Side Chains at the Interface between an Antibody Fv and the Flagellar Protein FliT

A glutamate set among alanines and leucines on a helix is the most distinctive residue of the site considered here, because a binder has to answer its negative charge while covering the greasy surface around it. The target is the flagellar protein FliT from Paenibacillus, possibly a single domain of it; FliT proteins are known as chaperones of flagellar assembly. The binder is an antibody Fv, a heavy-chain and a light-chain variable domain. Structures and outcomes alike are computed, not measured: the effects described are likely, but no experiment has verified them.

Target sequence, FliT: MANPVSELLELTERMAEEAENATVEQVDRYMERRRQLFDVMERMDPAERLALLAGFPGQSFQQWESVIEQAMARFKEEAQDKLLRFRRAKQQRTGYDVSAMDTNSFFFDRKK

Starting design, heavy-chain and light-chain variable domains: VH: EVQLQESGPGLVKPSQSLSLTCTVTGYSITSPAIWNWLRQLPGNKLEWMGYIFQGVDALYNPSLKRRISITRDTSKNQFFLQLNSVTTEDTATYYCARFFVLNNEIYYYWGQGTSVTVSS VL: DIQMTQTTSSLSASLGDRVTISCRASQDVSYRLNWYQQKPDGTVKLLIYYMPWLSSGVPSRFSGSGSGTDYSLTISNLDQDDIATYFCQQKFGGLRTFGGGTKLEIK

Residues are numbered sequentially along each chain. The glutamate is target E48. In the starting model, light-chain K91 forms a salt bridge with it, light-chain Y49 hydrogen-bonds to it, and heavy-chain I34 and F99 pack against it. Beside it, target D45 receives a hydrogen bond from heavy-chain Y51 and a salt bridge from light-chain R96. Heavy-chain F53, V101 and I106 cover the apolar stretch from A47 to L52, while light-chain W53 reaches the target's N-terminal segment, M1 to E7. Each step below replaces one or more residues in the incumbent, the best design so far.

The first step combines heavy-chain Q54→N with light-chain W53→Y. Q54 has no steady contact with the target. W53, in CDR-L2, packs against M1, A2, N3, P4, E7, L37 and V40, and hydrogen-bonds to E7 and to the backbone of N3. Binding affinity following W53→Y + Q54→N is predicted to turn out higher, and the pair becomes the incumbent. Y53 keeps the N-terminal packing and the E7 hydrogen bond but gives up L37, V40 and the N3 backbone, and N54 still touches nothing steadily. These contacts do not explain the gain.

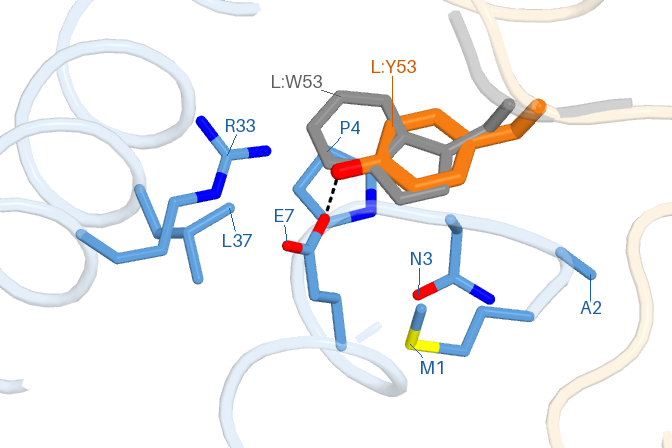
Close-up of light-chain W53→Y near target M1, A2, N3, P4, E7, R33 and L37, with the old side chain in gray, the new one in orange and the target's residues in blue. The close-ups each come from a single predicted structure, whose polar contacts are dashed; the description keeps to bonds found in a majority of the models.

The next step joins heavy-chain F53→M with light-chain Y49→F and Y50→W. F53 packs on A47 and L50; Y49 packs on N3 and L52 and hydrogen-bonds to E48; Y50 packs on V40 and M44. In this binder, F53→M + Y49→F + Y50→W is predicted to reduce binding, so the incumbent stays. M53 and W50 retain their neighbors, and M53 adds A51. F49 still packs, now on E48 and L52, but has no hydroxyl for the hydrogen bond to E48, which may account for part of the loss.

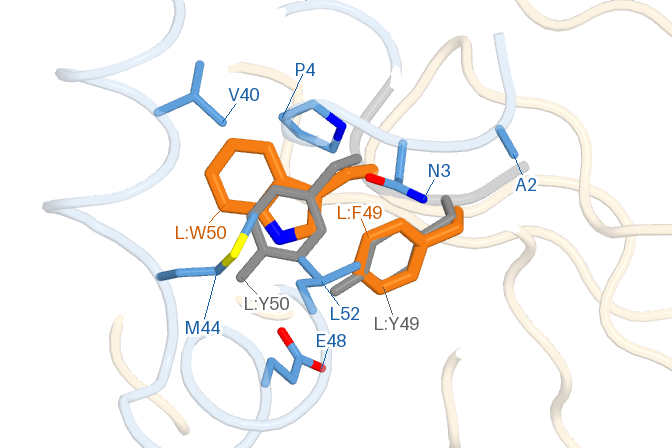
Close-up of light-chain Y49→F and Y50→W near target A2, N3, P4, V40, M44, E48 and L52.

Heavy-chain V101→L is then paired with light-chain Y53→K. V101 packs on A51 and L52, and Y53 holds the N-terminal segment and E7 as before. V101→L + Y53→K is predicted to weaken binding severely, and the incumbent is retained. The model finds no placement it trusts for this variant, so its new contacts are unknown. Lysine has no aromatic ring to cover M1, A2 and P4, a possible reason, though the effect of V101→L is not separated.

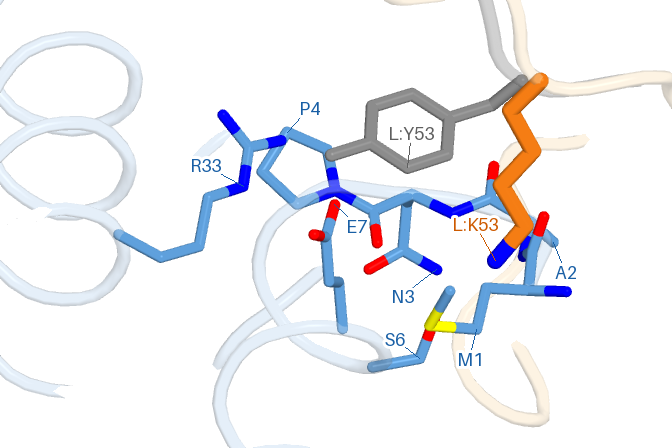
Close-up of light-chain Y53→K, laid onto the earlier design's pose, near target M1, A2, N3, P4, S6, E7 and R33.

Light-chain R96→Y comes alone. R96, in CDR-L3, forms salt bridges with D45 and E48. Against the target, R96→Y is expected to make for a far worse binder, and the incumbent does not change. The predicted placement is again unreliable. Tyrosine is neutral, so the likely cost in this setting is the lost charge pairing with two acids.

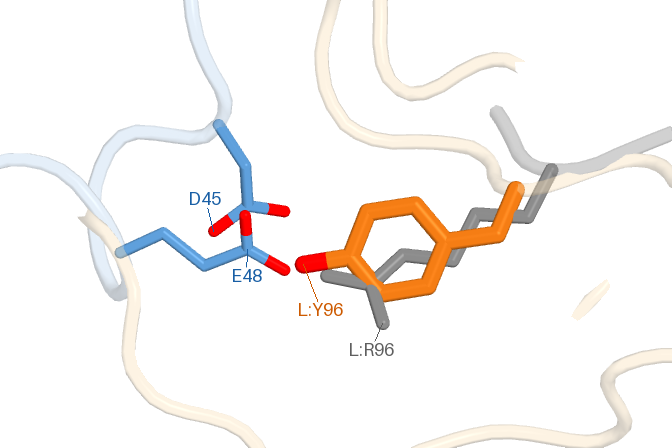
Close-up of light-chain R96→Y, laid onto the earlier design's pose, near target D45 and E48.

Three replacements follow together: heavy-chain I106→F, light-chain Y53→V and light-chain L54→T. I106 packs on N3 and L52, Y53 on the N-terminal segment, and L54 only grazes M1 and A2. Binding affinity following I106→F + Y53→V + L54→T turns out much lower in the prediction, so the incumbent remains. No dependable pose emerges. Valine is much smaller than tyrosine and cannot hydrogen-bond to E7, which may contribute.

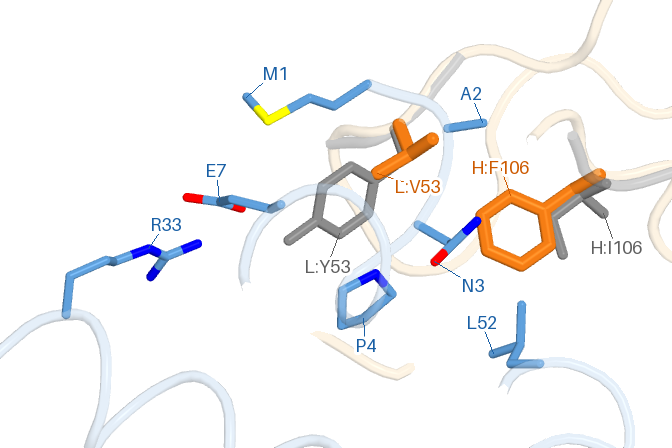
Close-up of light-chain Y53→V and heavy-chain I106→F, laid onto the earlier design's pose, near target M1, A2, N3, P4, E7, R33 and L52.

Heavy-chain F99→I is combined with light-chain R32→L. F99 packs on E48. R32, in CDR-L1, packs on R43 despite their like charges and hydrogen-bonds to the backbone of D39. In this binder, F99→I + R32→L is predicted to reduce binding greatly, and the incumbent stands. Without a trustworthy arrangement, the contacts cannot show which replacement is responsible.

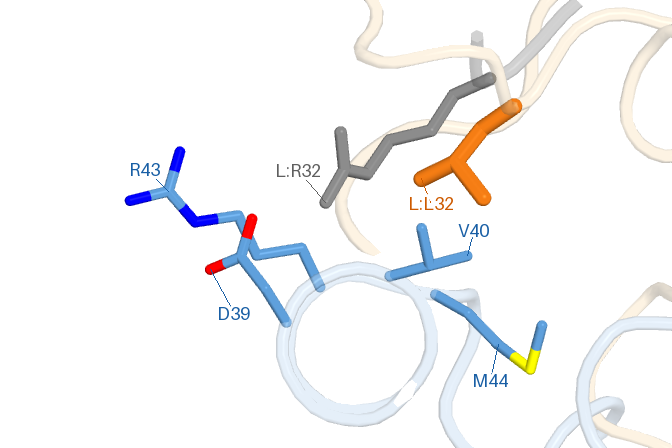
Close-up of light-chain R32→L, laid onto the earlier design's pose, near target D39, V40, R43 and M44.

The following step changes heavy-chain F99→N, again at the E48 contact, and light-chain Y53→L, at the N-terminal segment. F99→N + Y53→L is predicted to weaken binding heavily; the incumbent is kept. The modelled position is too uncertain to read. Leucine can be buried but cannot replace tyrosine's hydrogen bond to E7, one plausible cause beside the untested share of F99→N.

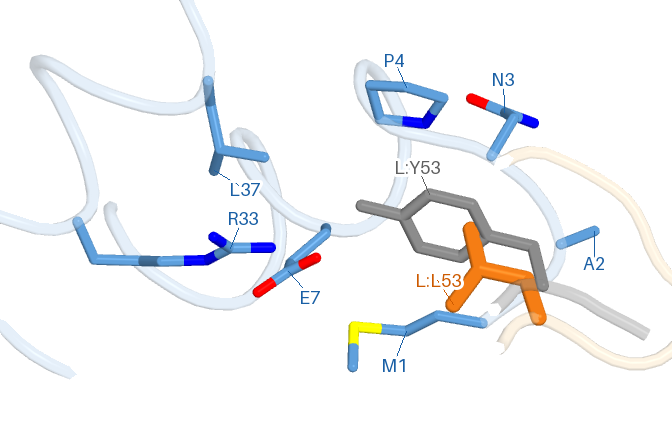
Close-up of light-chain Y53→L, laid onto the earlier design's pose, near target M1, A2, N3, P4, E7, R33 and L37.

Light-chain Y53→L returns with heavy-chain V101→I and light-chain F92→K. V101 lies against A51 and L52, Y53 against the N-terminal segment, and F92 has no lasting contact. Against the target, V101→I + Y53→L + F92→K is expected to make for a far worse binder, and the incumbent holds. Here the binder can be placed, but it shifts. I101 keeps A51 and L52, K92 remains without a steady partner, and L53 merely brushes A2 and V40. The loss of tyrosine's contacts with the N-terminal segment is the clearest change and the probable reason.

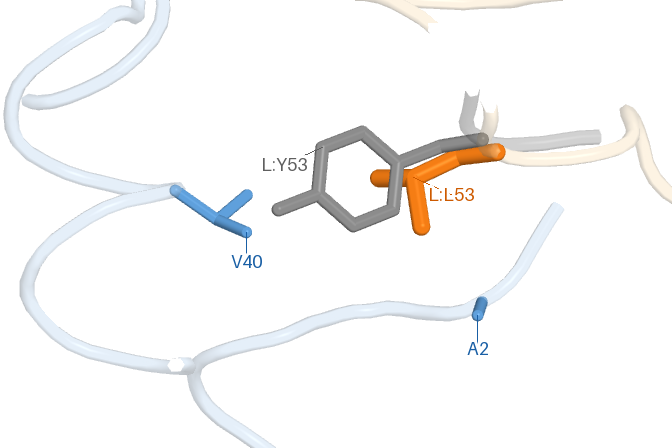
Close-up of light-chain Y53→L, with the old binder laid onto the new pose, near target A2 and V40.

Heavy-chain F53→L is joined to light-chain Y53→T. The heavy-chain phenylalanine packs on A47 and L50, the light-chain tyrosine on the N-terminal segment. Binding affinity following F53→L + Y53→T is predicted to turn out far lower, leaving the incumbent in place. The model does not settle on a pose. Threonine keeps a hydroxyl but is much smaller than tyrosine, so lost coverage may matter here.

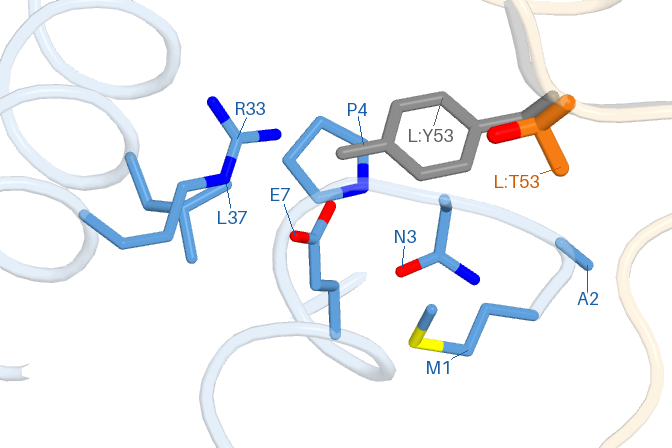
Close-up of light-chain Y53→T, laid onto the earlier design's pose, near target M1, A2, N3, P4, E7, R33 and L37.

Heavy-chain Y51→L and F99→L are made with light-chain G94→L. Y51 packs on D45 and A47 and hydrogen-bonds to D45; F99 packs on E48; G94 has no steady contact. In this binder, Y51→L + F99→L + G94→L is predicted to reduce binding sharply, and the incumbent continues. The new interface cannot be assigned. Leucine cannot hydrogen-bond to D45 through its side chain, a likely but unisolated loss.

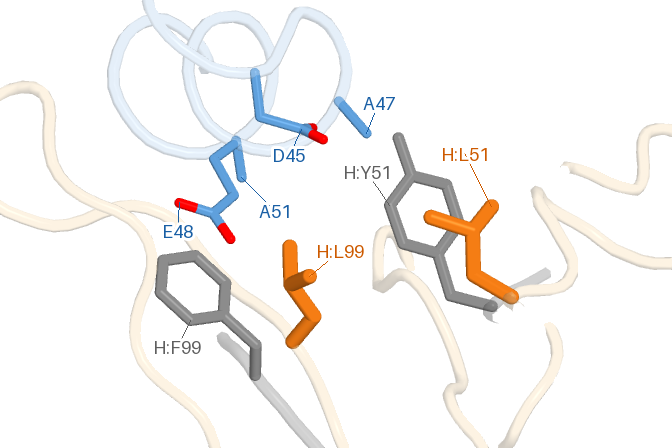
Close-up of heavy-chain Y51→L and F99→L, laid onto the earlier design's pose, near target D45, A47, E48 and A51.

Another triple replacement takes heavy-chain Y51→V, heavy-chain F99→Y and light-chain Y53→E, at the D45, E48 and N-terminal contacts respectively. Y51→V + F99→Y + Y53→E is predicted to weaken binding by a wide margin, so the incumbent is unchanged. Confidence in the placement is lacking. Glutamate at light-chain 53 would bring negative charge toward E7, which may add to the damage.

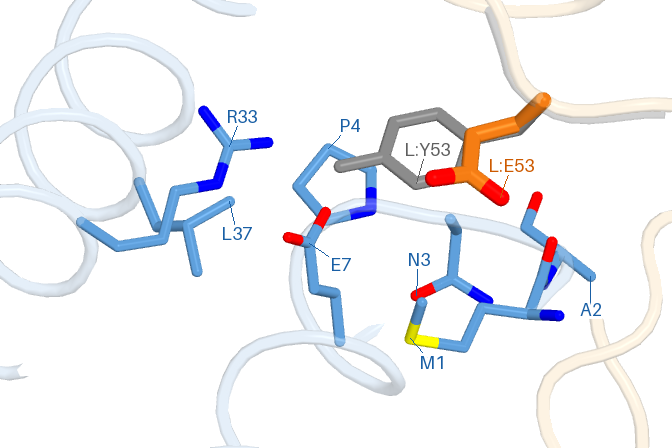
Close-up of light-chain Y53→E, laid onto the earlier design's pose, near target M1, A2, N3, P4, E7, R33 and L37.

Heavy-chain Y51→R is combined with heavy-chain N104→L. Y51 serves D45 and A47; N104, in CDR-H3, hydrogen-bonds to N3 through its own backbone. Against the target, Y51→R + N104→L is expected to make for a much worse binder, and the incumbent stays as it is. No pose is reliable. Arginine's charge would suit D45, and leucine retains a backbone, so the earlier contacts offer no simple explanation.

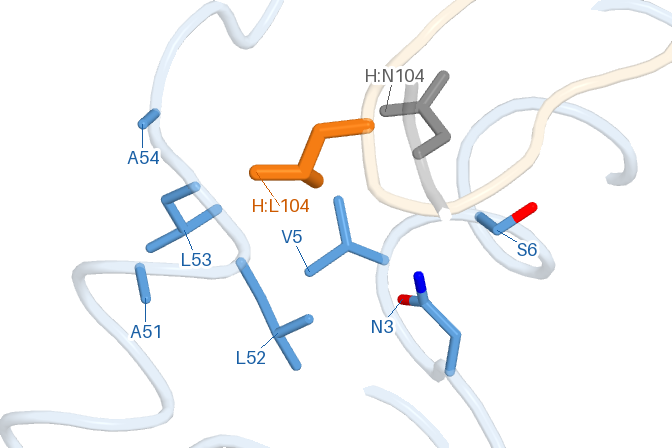
Close-up of heavy-chain N104→L near target N3, V5, S6, A51, L52, L53 and A54.

Heavy-chain E105→F is then made with light-chain R32→I. E105 makes only a marginal contact with A2, whereas R32 packs on R43 and reaches the backbone of D39. Binding affinity following E105→F + R32→I turns out far lower by prediction; the incumbent persists. With the pose unresolved, the cause stays open.

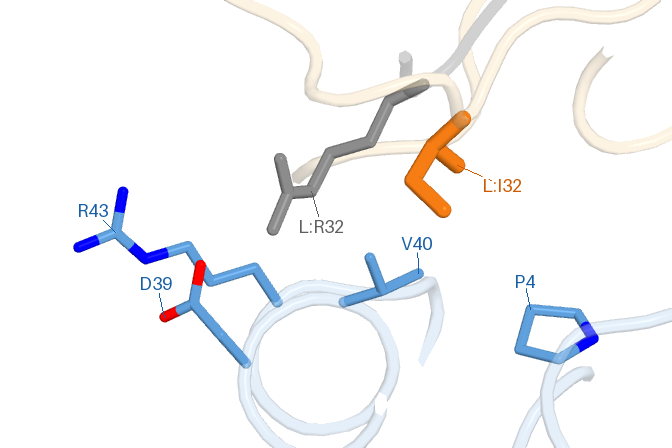
Close-up of light-chain R32→I, laid onto the earlier design's pose, near target P4, D39, V40 and R43.

Light-chain R32→L is now made alone, at the same R43 and D39 contacts. In this binder, R32→L is predicted to boost binding, and it becomes the incumbent. L32 packs on R43 and M44; Y50 gains a hydrogen bond to E48, and F92 now packs on R43. Removing a positive charge beside R43 is a probable reason. Since R32→L helps by itself, the earlier failure with F99→I points toward F99→I or the combination.

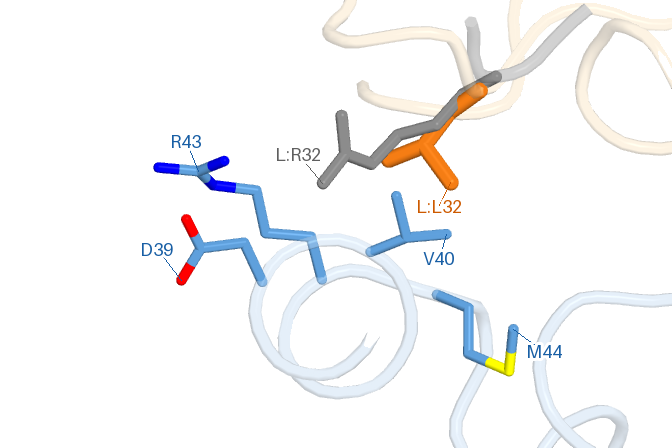
Close-up of light-chain R32→L near target D39, V40, R43 and M44.

Heavy-chain L59→N is combined with light-chain F92→L and R96→Y. L59 skims D45, F92 packs on R43, and R96 packs on D45 and forms a salt bridge with it. L59→N + F92→L + R96→Y is predicted to improve binding, and the trio is carried forward as the incumbent. N59 still only skims D45, and L92 still packs on R43. Y96 packs on D45 and replaces the salt bridge with a hydrogen bond, which may be why the lost charge is tolerated here. Why R96→Y fares so differently from its solo appearance is unresolved, as the background and its companions both differ.

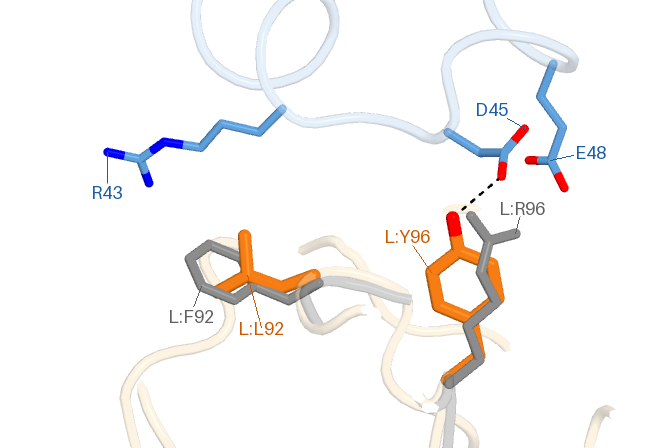
Close-up of light-chain R96→Y and F92→L near target R43, D45 and E48.

Heavy-chain F99→N reappears, with light-chain Y49→R. F99 packs on E48, while Y49 hydrogen-bonds to E48 and packs on N3 and L52. Against the target, F99→N + Y49→R is expected to make for a far worse binder, and the incumbent is kept. The variant has no well-defined pose. Asparagine is smaller and more polar than phenylalanine, so weaker packing may contribute.

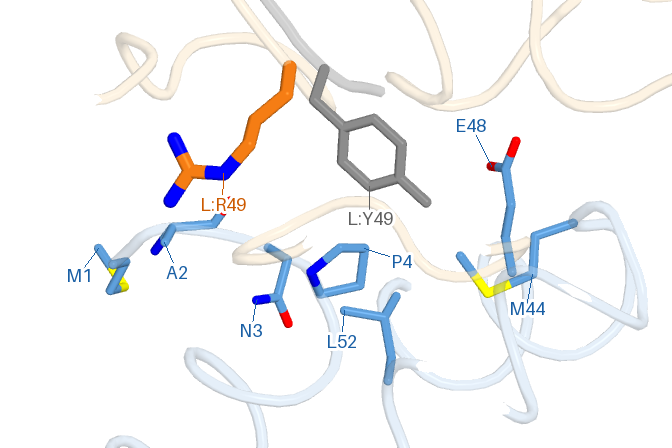
Close-up of light-chain Y49→R, laid onto the earlier design's pose, near target M1, A2, N3, P4, M44, E48 and L52.

Heavy-chain I34→Y and N59→K accompany light-chain L32→M. I34 packs on A47 and E48, N59 grazes D45, and L32 packs on V40, R43 and M44. Binding affinity following I34→Y + N59→K + L32→M is predicted to turn out much lower, so the incumbent remains. The placement is doubtful. Tyrosine is bulkier than isoleucine and may not fit against A47, though nothing isolates it.

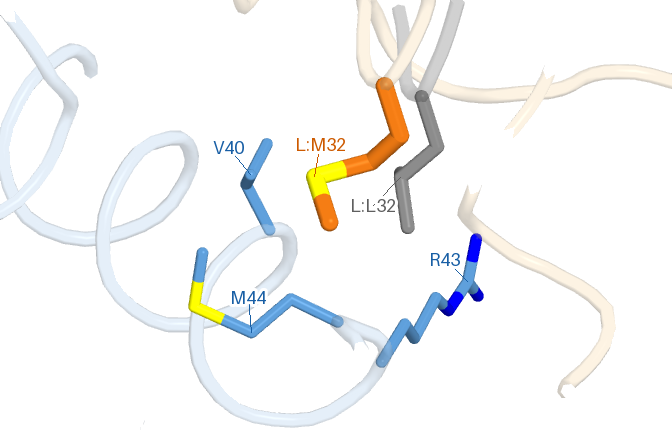
Close-up of light-chain L32→M, laid onto the earlier design's pose, near target V40, R43 and M44.

Heavy-chain N104→D is made with light-chain Y49→F and L92→T. N104 makes the backbone hydrogen bond to N3, Y49 contacts N3, L52 and E48, and L92 packs on R43. In this binder, N104→D + Y49→F + L92→T is predicted to reduce binding drastically, and the incumbent is not displaced. Its contacts cannot be read with confidence. As before, phenylalanine at light-chain 49 lacks the hydroxyl that meets E48, a possible part of the loss.

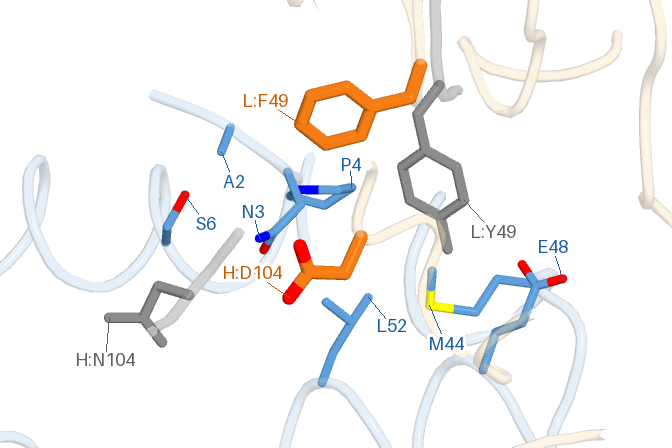
Close-up of light-chain Y49→F and heavy-chain N104→D, laid onto the earlier design's pose, near target A2, N3, P4, S6, M44, E48 and L52.

The best design overall is therefore the one carrying heavy-chain Q54→N and L59→N with light-chain R32→L, W53→Y, F92→L and R96→Y. It is predicted to bind far better than the starting design, with a confidently modelled interface.

Best design, heavy-chain and light-chain variable domains: VH: EVQLQESGPGLVKPSQSLSLTCTVTGYSITSPAIWNWLRQLPGNKLEWMGYIFNGVDANYNPSLKRRISITRDTSKNQFFLQLNSVTTEDTATYYCARFFVLNNEIYYYWGQGTSVTVSS VL: DIQMTQTTSSLSASLGDRVTISCRASQDVSYLLNWYQQKPDGTVKLLIYYMPYLSSGVPSRFSGSGSGTDYSLTISNLDQDDIATYFCQQKLGGLYTFGGGTKLEIK

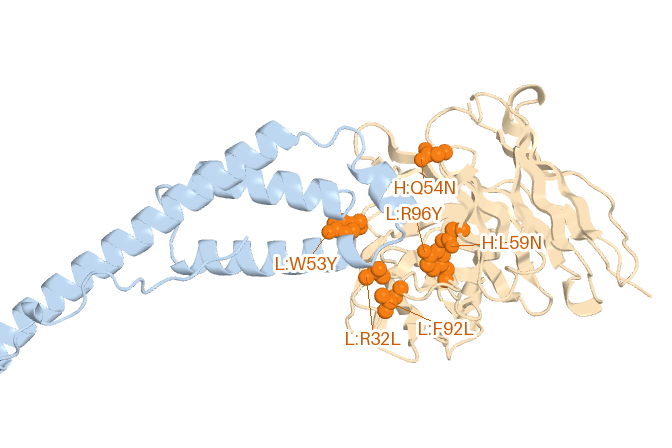
The whole final complex, with the target in pale blue, the binder in pale orange and the side chains that differ from the start as orange spheres.

What this target wants, as far as the predictions go, is a binder that answers its acids and covers the apolar surface between them. At light-chain 53 they favor tyrosine, which packs along M1 to E7 and hydrogen-bonds to E7 and R33 in the best design. Lysine, glutamate, valine, leucine and threonine there all occur in much weaker predicted binders, though always with other replacements. At light-chain 32 the clearest lesson is leucine: it packs on V40, R43 and M44 without placing a second positive charge beside R43.

Around E48, the predictions favor keeping light-chain Y49 for its hydroxyl and heavy-chain F99 for its packing. Every design that changes F99 does much worse, even with tyrosine, but none changes it alone. Light-chain K91 supplies the salt bridge to E48 and is never varied, so its importance is inferred only from that contact. At D45, heavy-chain Y51 both packs and hydrogen-bonds, and no substitute tried there succeeds, again only in combinations. Light-chain 96 depends on context: arginine suits the earlier background, while tyrosine works in the best design.

Heavy-chain I34, F53, V101 and I106 call for apolar side chains that fit against A47 to L52, with I106 also reaching N3; their exact size limits remain untested singly. The predictions advise against positive charge near R43, negative charge near E7, and small side chains in place of the tyrosine at light-chain 53.